# Point mutations in a minibinder against a VOC family protein

The target is a VOC family protein from an Anaerolineales bacterium.

Target sequence: MNQPVFSPGEWNVFCTDKAASLRFYRDLLGFVVTDIEDDAVHLRLGEQRLLLLPYAGAPADPLPYGQQATYSFDLMTPDLASAYTFLAEARVPMYRPWTPGAPSFIIRDPDNLVIEIIGR

Starting minibinder: NLFEKALELVKDLLEELIDLIKNKGYEIVEPEVYERESEDDEDLKWIVIRIKVEKDGELVMRIRFTFPADDENGEEVIRKEFDAVYKTVEAAV

Backbone model:
Amino acid sequence: MNQPVFSPGEWNVFCTDKAASLRFYRDLLGFVVTDIEDDAVHLRLGEQRLLLLPYAGAPADPLPYGQQATYSFDLMTPDLASAYTFLAEARVPMYRPWTPGAPSFIIRDPDNLVIEIIGR
Amino acid sequence: NLFEKALELVKDLLEELIDLIKNKGYEIVEPEVYERESEDDEDLKWIVIRIKVEKDGELVMRIRFTFPADDENGEEVIRKEFDAVYKTVEAAV
């Protein structure tokens, strides 16, 4: 019996405010809109693909990272200090602000999904 | 009939969406409007719209959406679903 063949798809990100999520992912993080399917938006950053799905409820509570079963992802940047300054000036919520010398900082999207920004 | 009325409405609404996209400085290429039957129920029909959006001759995004074609509440449903699509495209372009 052969193992089925799988390949990576999209990460589904629920959003309560599409304009806010597009500002966050497209305008600030550099994702590119590739497709609009009804009221959902497909985005891509390199090989990372996201699907913004509308959600009629409230944003998730900003629970402590790593203390509840959920998911998150990370993004790499070659210039961590510049990324931090840019995102901080854009008033992106910080779960863990950057301190000089640290290898990363952690932000929240508009619905409190946690994303780690890692220097490389 | 219900399908013809639905198709006429969808084409009118599509013009509004195309205007929105063009007013943002994009080009529309090969818009398609066609019928598709449901895989599960041969009596259920859908109107499918596909749009390619270009800027400076390059494809920048594709837009696809569907509407039910044979619903007796069809106009109300189509307008509601179009409003959601329009707002999504407006935010994205």

Every structure and outcome below comes from computational prediction, and none from laboratory measurement.

## Phe65Arg

The Phe65Arg mutant is predicted to bind the target far less avidly than the starting design. Phe65 lies in the binder's third strand and packs against Asp38, in a loop of the target. Arginine might seem a natural partner for an aspartate, yet the mutant yields no reliable model of the complex, so there are no new contacts to inspect. One inference is that this site needs a nonpolar side chain, and that the cost of accommodating a charge exceeds any return from an ion pair. The starting design remains the incumbent, the best design so far.

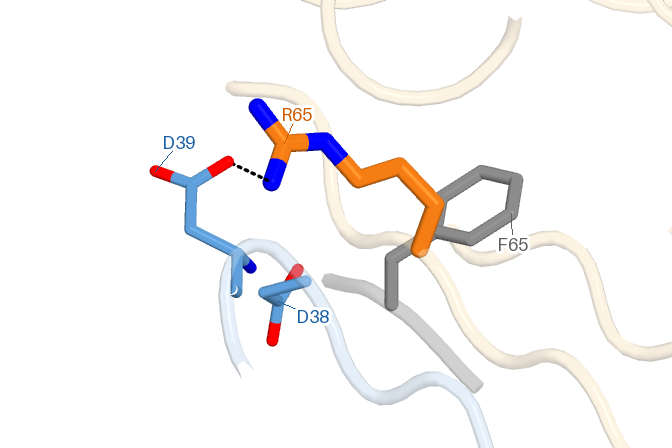
Phe65Arg near target Asp38 and Asp39, with the old side chain in gray, the new one in orange and target residues in blue. Each close-up shows one of several predicted models, with close polar atoms joined by dashes; the text counts only contacts that most of the models share.

## Gly74Leu

Following Gly74Leu, the modelled complex is more stable. Position 74 belongs to the binder's second helix, and neither glycine nor leucine makes a persistent contact with the target from there. Elsewhere, binder Met61 and Thr88 both gain packing against target Ile36, while Thr88 stops packing against target Lys18.

The benefit is presumably indirect. Leucine favors a helical backbone much more than glycine does, and it may steady the helix that carries Thr88 to the interface. Gly74Leu is carried forward in the new incumbent.

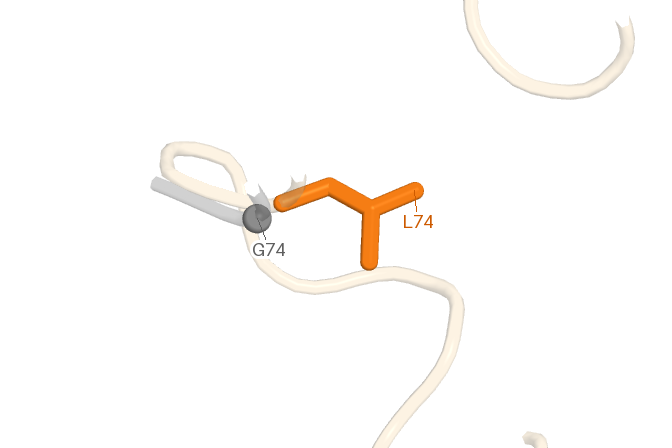
Gly74Leu, with no target residue near enough to be drawn.

## Thr66Lys

With Thr66Lys in place, the binder is expected to roughly match the incumbent. Thr66, in the third strand, forms a backbone hydrogen bond to target Asp38, and lysine preserves it without adding a salt bridge. Binder Thr88 regains its packing on target Lys18 and binder Ala92 packs on target Ile36, with no evident net benefit. A contact made through the main chain can survive a considerable change of side chain, which probably explains the tolerance. Thr66 is retained.

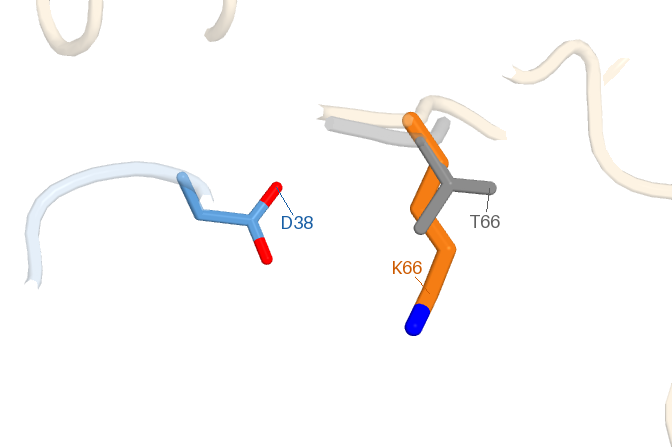
Thr66Lys beside target Asp38.

## Arg64Lys

The Arg64Lys mutant should, by prediction, bind about as avidly as the incumbent. Arg64 of the third strand pairs its backbone with those of target Ile36 and Asp38, while its side chain packs against target Glu37 and forms a salt bridge with it. Lysine keeps the backbone hydrogen bonds but loses both contacts with Glu37, and binder Thr88 picks up packing on target Lys18. The strand pairing thus appears to matter more than this particular salt bridge. The incumbent is unchanged.

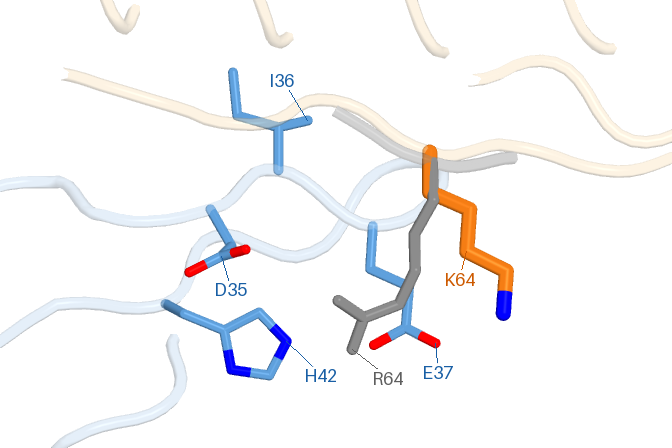
Arg64Lys with target Asp35, Ile36, Glu37 and His42.

## Arg64Asp

Following Arg64Asp, the complex is predicted to be far less stable. Where arginine offers backbone pairing and a salt bridge, the aspartate variant cannot be placed on the target with any confidence. Loss of the salt bridge is an unlikely explanation by itself, since lysine loses it too. More plausibly, the new carboxylate is repelled by an acidic stretch of the target comprising Asp35, Glu37, Asp38 and Asp39. Aspartate is also a poor strand former, which may compound the problem. Arg64 stays.

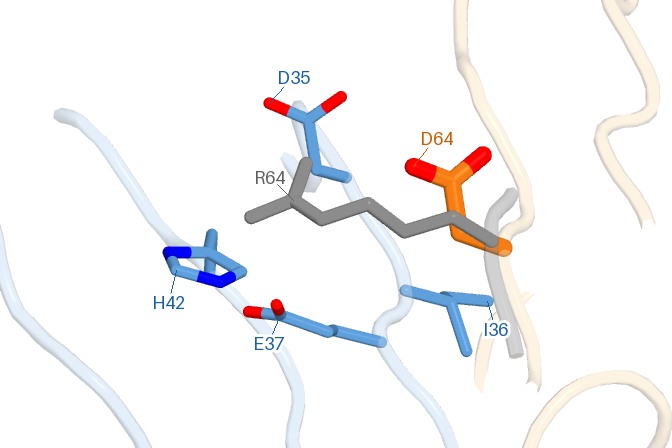
Arg64Asp with target Asp35, Ile36, Glu37 and His42.

## Ala92Val

With Ala92Val in place, the binder is predicted to outperform the incumbent. Ala92, near the end of the second helix, packs on target Leu22 and Val41 and makes a backbone hydrogen bond to target Arg26. Valine keeps the hydrogen bond and the Val41 contact, and exchanges Leu22 for Val33 and Ile36 in the target's strands. Binder Met61 meanwhile shifts from target Val33 to Thr34.

These aliphatic target residues form a hydrophobic patch, and valine's two additional methyl groups likely cover it more completely than alanine can. Ala92Val joins Gly74Leu in the new incumbent.

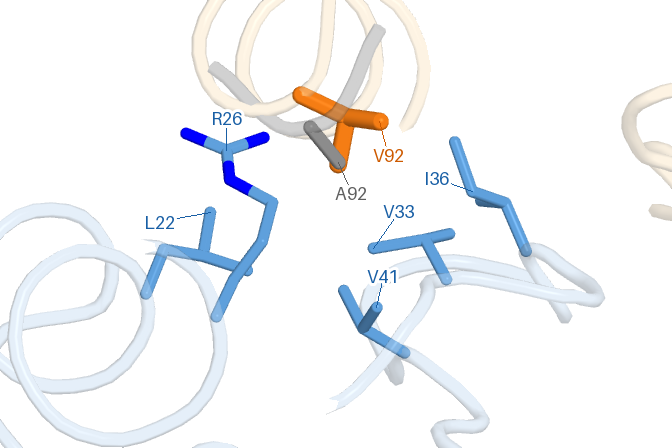
Ala92Val among target Leu22, Arg26, Val33, Ile36 and Val41.

## Thr88Ser

The Thr88Ser mutant is expected to bind less avidly than the incumbent. From the second helix, Thr88 hydrogen-bonds to target Lys18 and packs against target Ile36 and Asp39. Serine maintains the hydrogen bond but loses both packing contacts. Because the two residues differ by just a methyl group, the comparison suggests that threonine serves a double purpose here, providing a polar partner for the lysine and a small nonpolar surface that closes the gap to the target. Thr88 is kept.

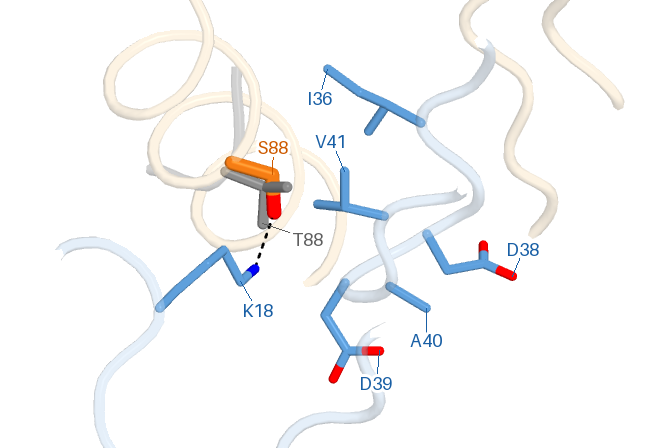
Thr88Ser with target Lys18, Ile36, Asp38, Asp39, Ala40 and Val41.

## Met61Leu

Following Met61Leu, the computed complex is about equally stable. Met61, in the third strand, packs on target Thr34 and Ile36, whereas leucine packs on Asp35 and Ile36. Both are nonpolar residues of similar volume, and both reach the isoleucine. That shared contact may be what counts, with some latitude in which neighboring residue is touched. The mutation is not adopted.

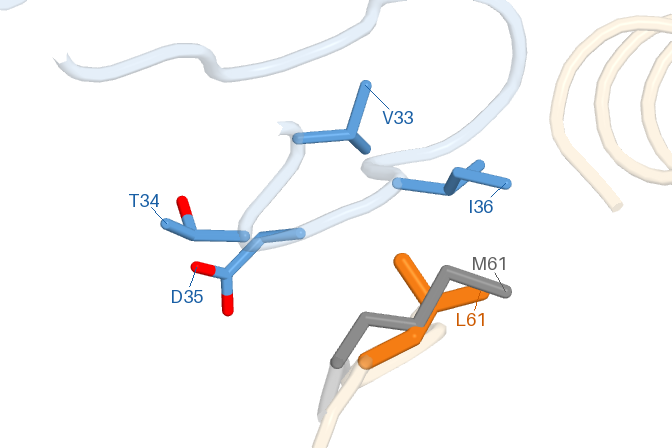
Met61Leu alongside target Val33, Thr34, Asp35 and Ile36.

## Arg64Ser

With Arg64Ser in place, the binder approximately matches the incumbent in the predictions. Serine gives up the salt bridge to target Glu37 and the positive charge itself, yet the backbone hydrogen bonds to target Ile36 and Asp38 persist. This sharpens the reading of position 64: neither length nor positive charge seems necessary, so the aspartate result more likely reflects a penalty that aspartate introduces. The incumbent keeps its arginine.

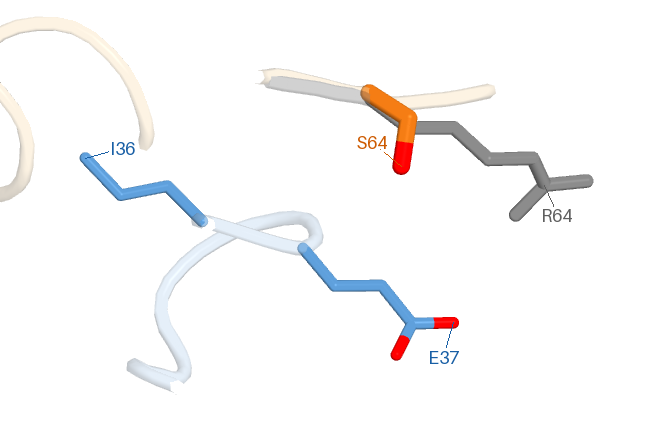
Arg64Ser beside target Ile36 and Glu37.

## Val60Asn

The Val60Asn mutant is predicted to bind much as the incumbent does. Val60 of the third strand only grazes target Val33 and Thr34, and asparagine has a similarly marginal contact with Val33 alone. With so little interaction at stake, exchanging a nonpolar side chain for a polar one apparently costs little and gains little. Val60 remains.

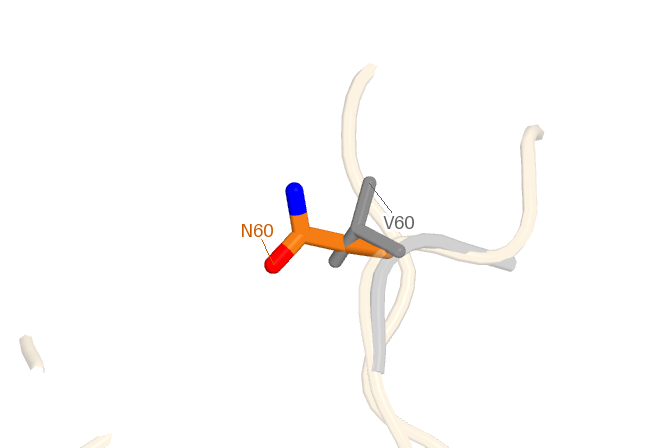
Val60Asn, with no target residue close enough to appear.

## Phe65Tyr

Following Phe65Tyr, the modelled complex is much less stable. Tyrosine packs on target Asp38 as phenylalanine does, but contacts change elsewhere: binder Met61 loses target Thr34, and binder Thr88 loses target Ile36. Binder Glu81 also ceases to lie close to the like-charged Asp38, which should in itself be a relief.

The only chemical addition is a hydroxyl group. It may be too polar or too bulky for the site, disturbing how the binder's strand and helix sit together on the target. Such a reading also fits the arginine result, although the contacts do not establish it. Phe65 is retained.

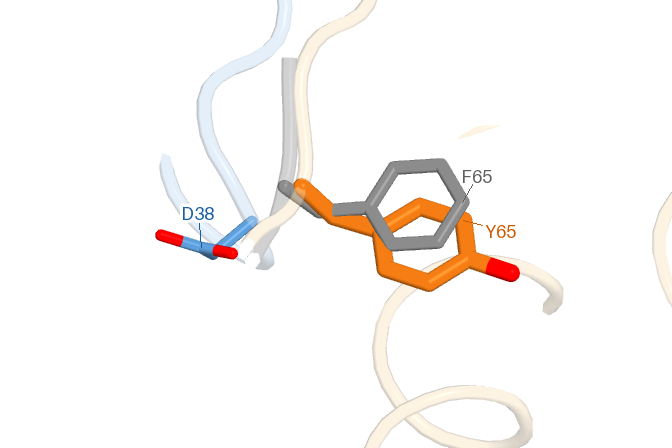
Phe65Tyr next to target Asp38.

## Val89Met

With Val89Met in place, the binder is predicted to underperform the incumbent by a wide margin. Val89, in the second helix, packs on target Ile36, and methionine does so too. The only contact lost is between binder Met61 and target Thr34, which hardly accounts for so large an effect. Possibly the longer side chain crowds a region where binder residues 61, 63, 88 and 92 already converge on the same isoleucine. Val89 stays.

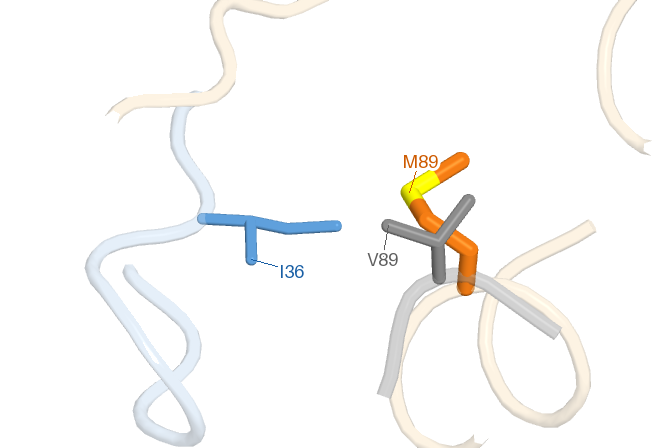
Val89Met against target Ile36.

## Phe65Ile

The Phe65Ile mutant is expected to bind about as avidly as the incumbent. Isoleucine only brushes target Asp38, against which phenylalanine packs, and binder Glu81 now packs on that aspartate. Neither an aromatic ring nor close contact from position 65 to Asp38 therefore seems essential. Taken with arginine and tyrosine, the result suggests a site that accepts a hydrocarbon side chain but resists longer ones with polar tips. The incumbent keeps Phe65.

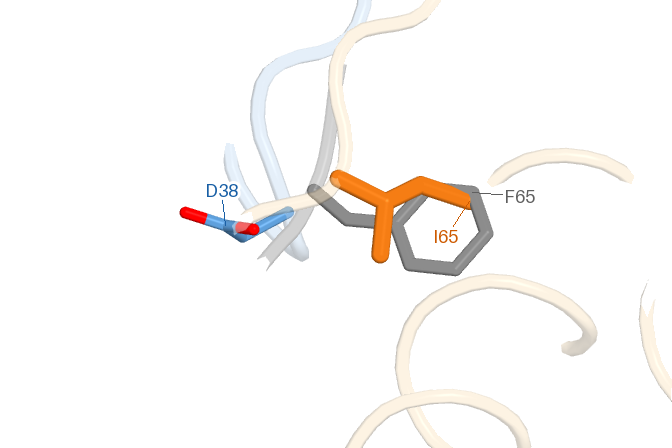
Phe65Ile near target Asp38.

## Arg64Lys in the Val92 background

Following Arg64Lys, now made in an incumbent that carries Val92, the predicted stability of the complex is essentially unchanged. As before, lysine forfeits the salt bridge to target Glu37 and preserves the backbone hydrogen bonds to target Ile36 and Asp38. Agreement across two backgrounds strengthens the inference that the main chain does most of the work at this position. Arg64 is again retained.

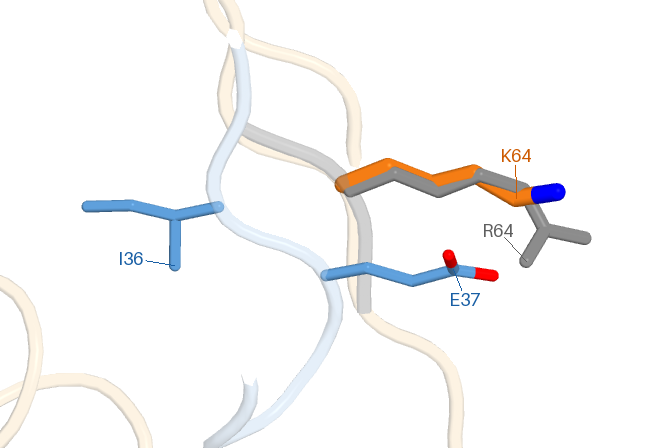
Arg64Lys beside target Ile36 and Glu37.

## Ala91Gln

With Ala91Gln in place, the binder is computed to be roughly on a par with the incumbent. Ala91, in the second helix, makes only glancing contact with target Leu22 and Arg26. The longer glutamine reaches target Lys18 and packs against it. A contact between two flexible side chains at the rim of an interface may repay little more than the cost of ordering them. The mutation is not carried forward.

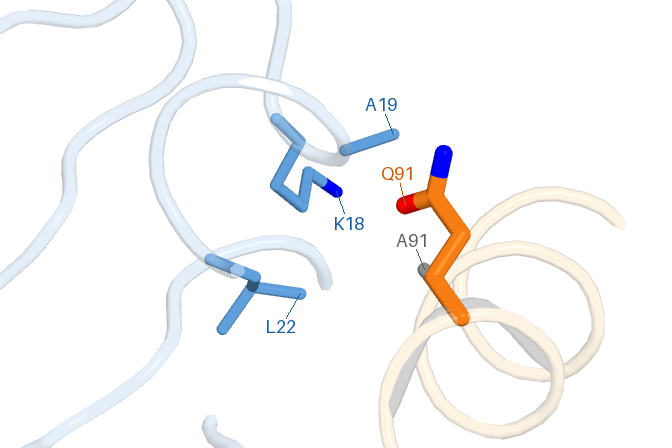
Ala91Gln with target Lys18, Ala19 and Leu22.

## Phe3Val

The Phe3Val mutant should have about the same predicted avidity as the incumbent. Position 3 lies in the binder's first helix, where neither residue makes a lasting contact with the target. The smaller side chain presumably leaves the binding surface undisturbed, though this says little about the stability of the binder's own fold. Phe3 remains.

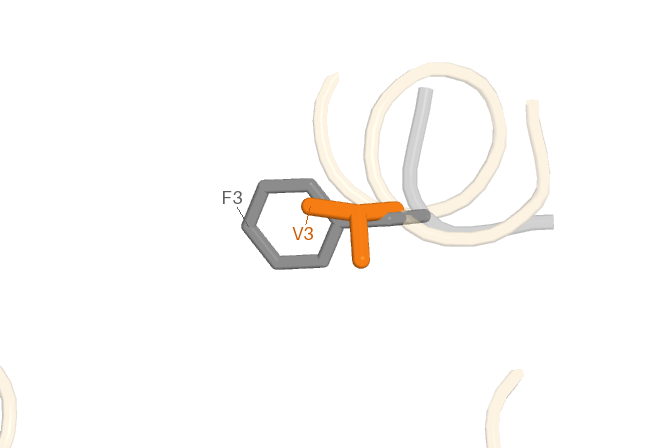
Phe3Val, with no target residue within drawing range.

## The resulting design

The best design overall carries Gly74Leu and Ala92Val. It is predicted to bind better than the starting design, and its interface is modelled with confidence.

Final sequence: NLFEKALELVKDLLEELIDLIKNKGYEIVEPEVYERESEDDEDLKWIVIRIKVEKDGELVMRIRFTFPADDENLEEVIRKEFDAVYKTVEAVV

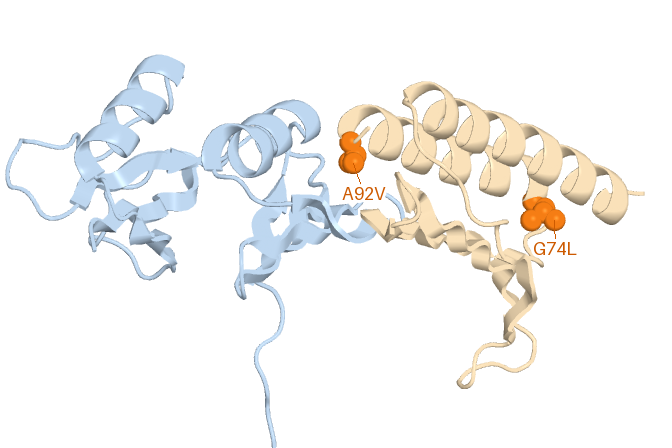
The whole final complex, with the target in pale blue, the binder in pale orange and the side chains that differ from the start as orange spheres.

## What this target wants from a binder

The predictions favor a binder that pairs a strand with target residues 34 to 38 and lays a helix over the adjoining hydrophobic patch. Binder Arg62 and Arg64 supply the backbone pairing, and Thr66 adds a backbone hydrogen bond to target Asp38. Arg62 also forms a salt bridge with target Asp35, although its value is untested. Position 64 accepts arginine, lysine or serine, and position 66 accepts threonine or lysine.

Target Ile36 is the center of the packing, contacted by binder Met61, Ile63, Thr88, Val89 and Val92. Here the models favor nonpolar surface of well-matched size: methionine or leucine at 61, valine at 89, and valine over alanine at 92, where it also reaches target Val33 and Val41. Threonine suits position 88 because it combines packing with a hydrogen bond to target Lys18. Position 65 does best with phenylalanine or isoleucine. Away from the interface, leucine is preferred to glycine at 74, probably because it supports the helix, while the mutations tried at 3, 60 and 91 make little difference.

The predictions argue most strongly against aspartate at 64, facing the target's acidic stretch, against arginine or tyrosine at 65, and against the longer methionine at 89. Trimming Thr88 to serine carries a smaller but clear predicted cost.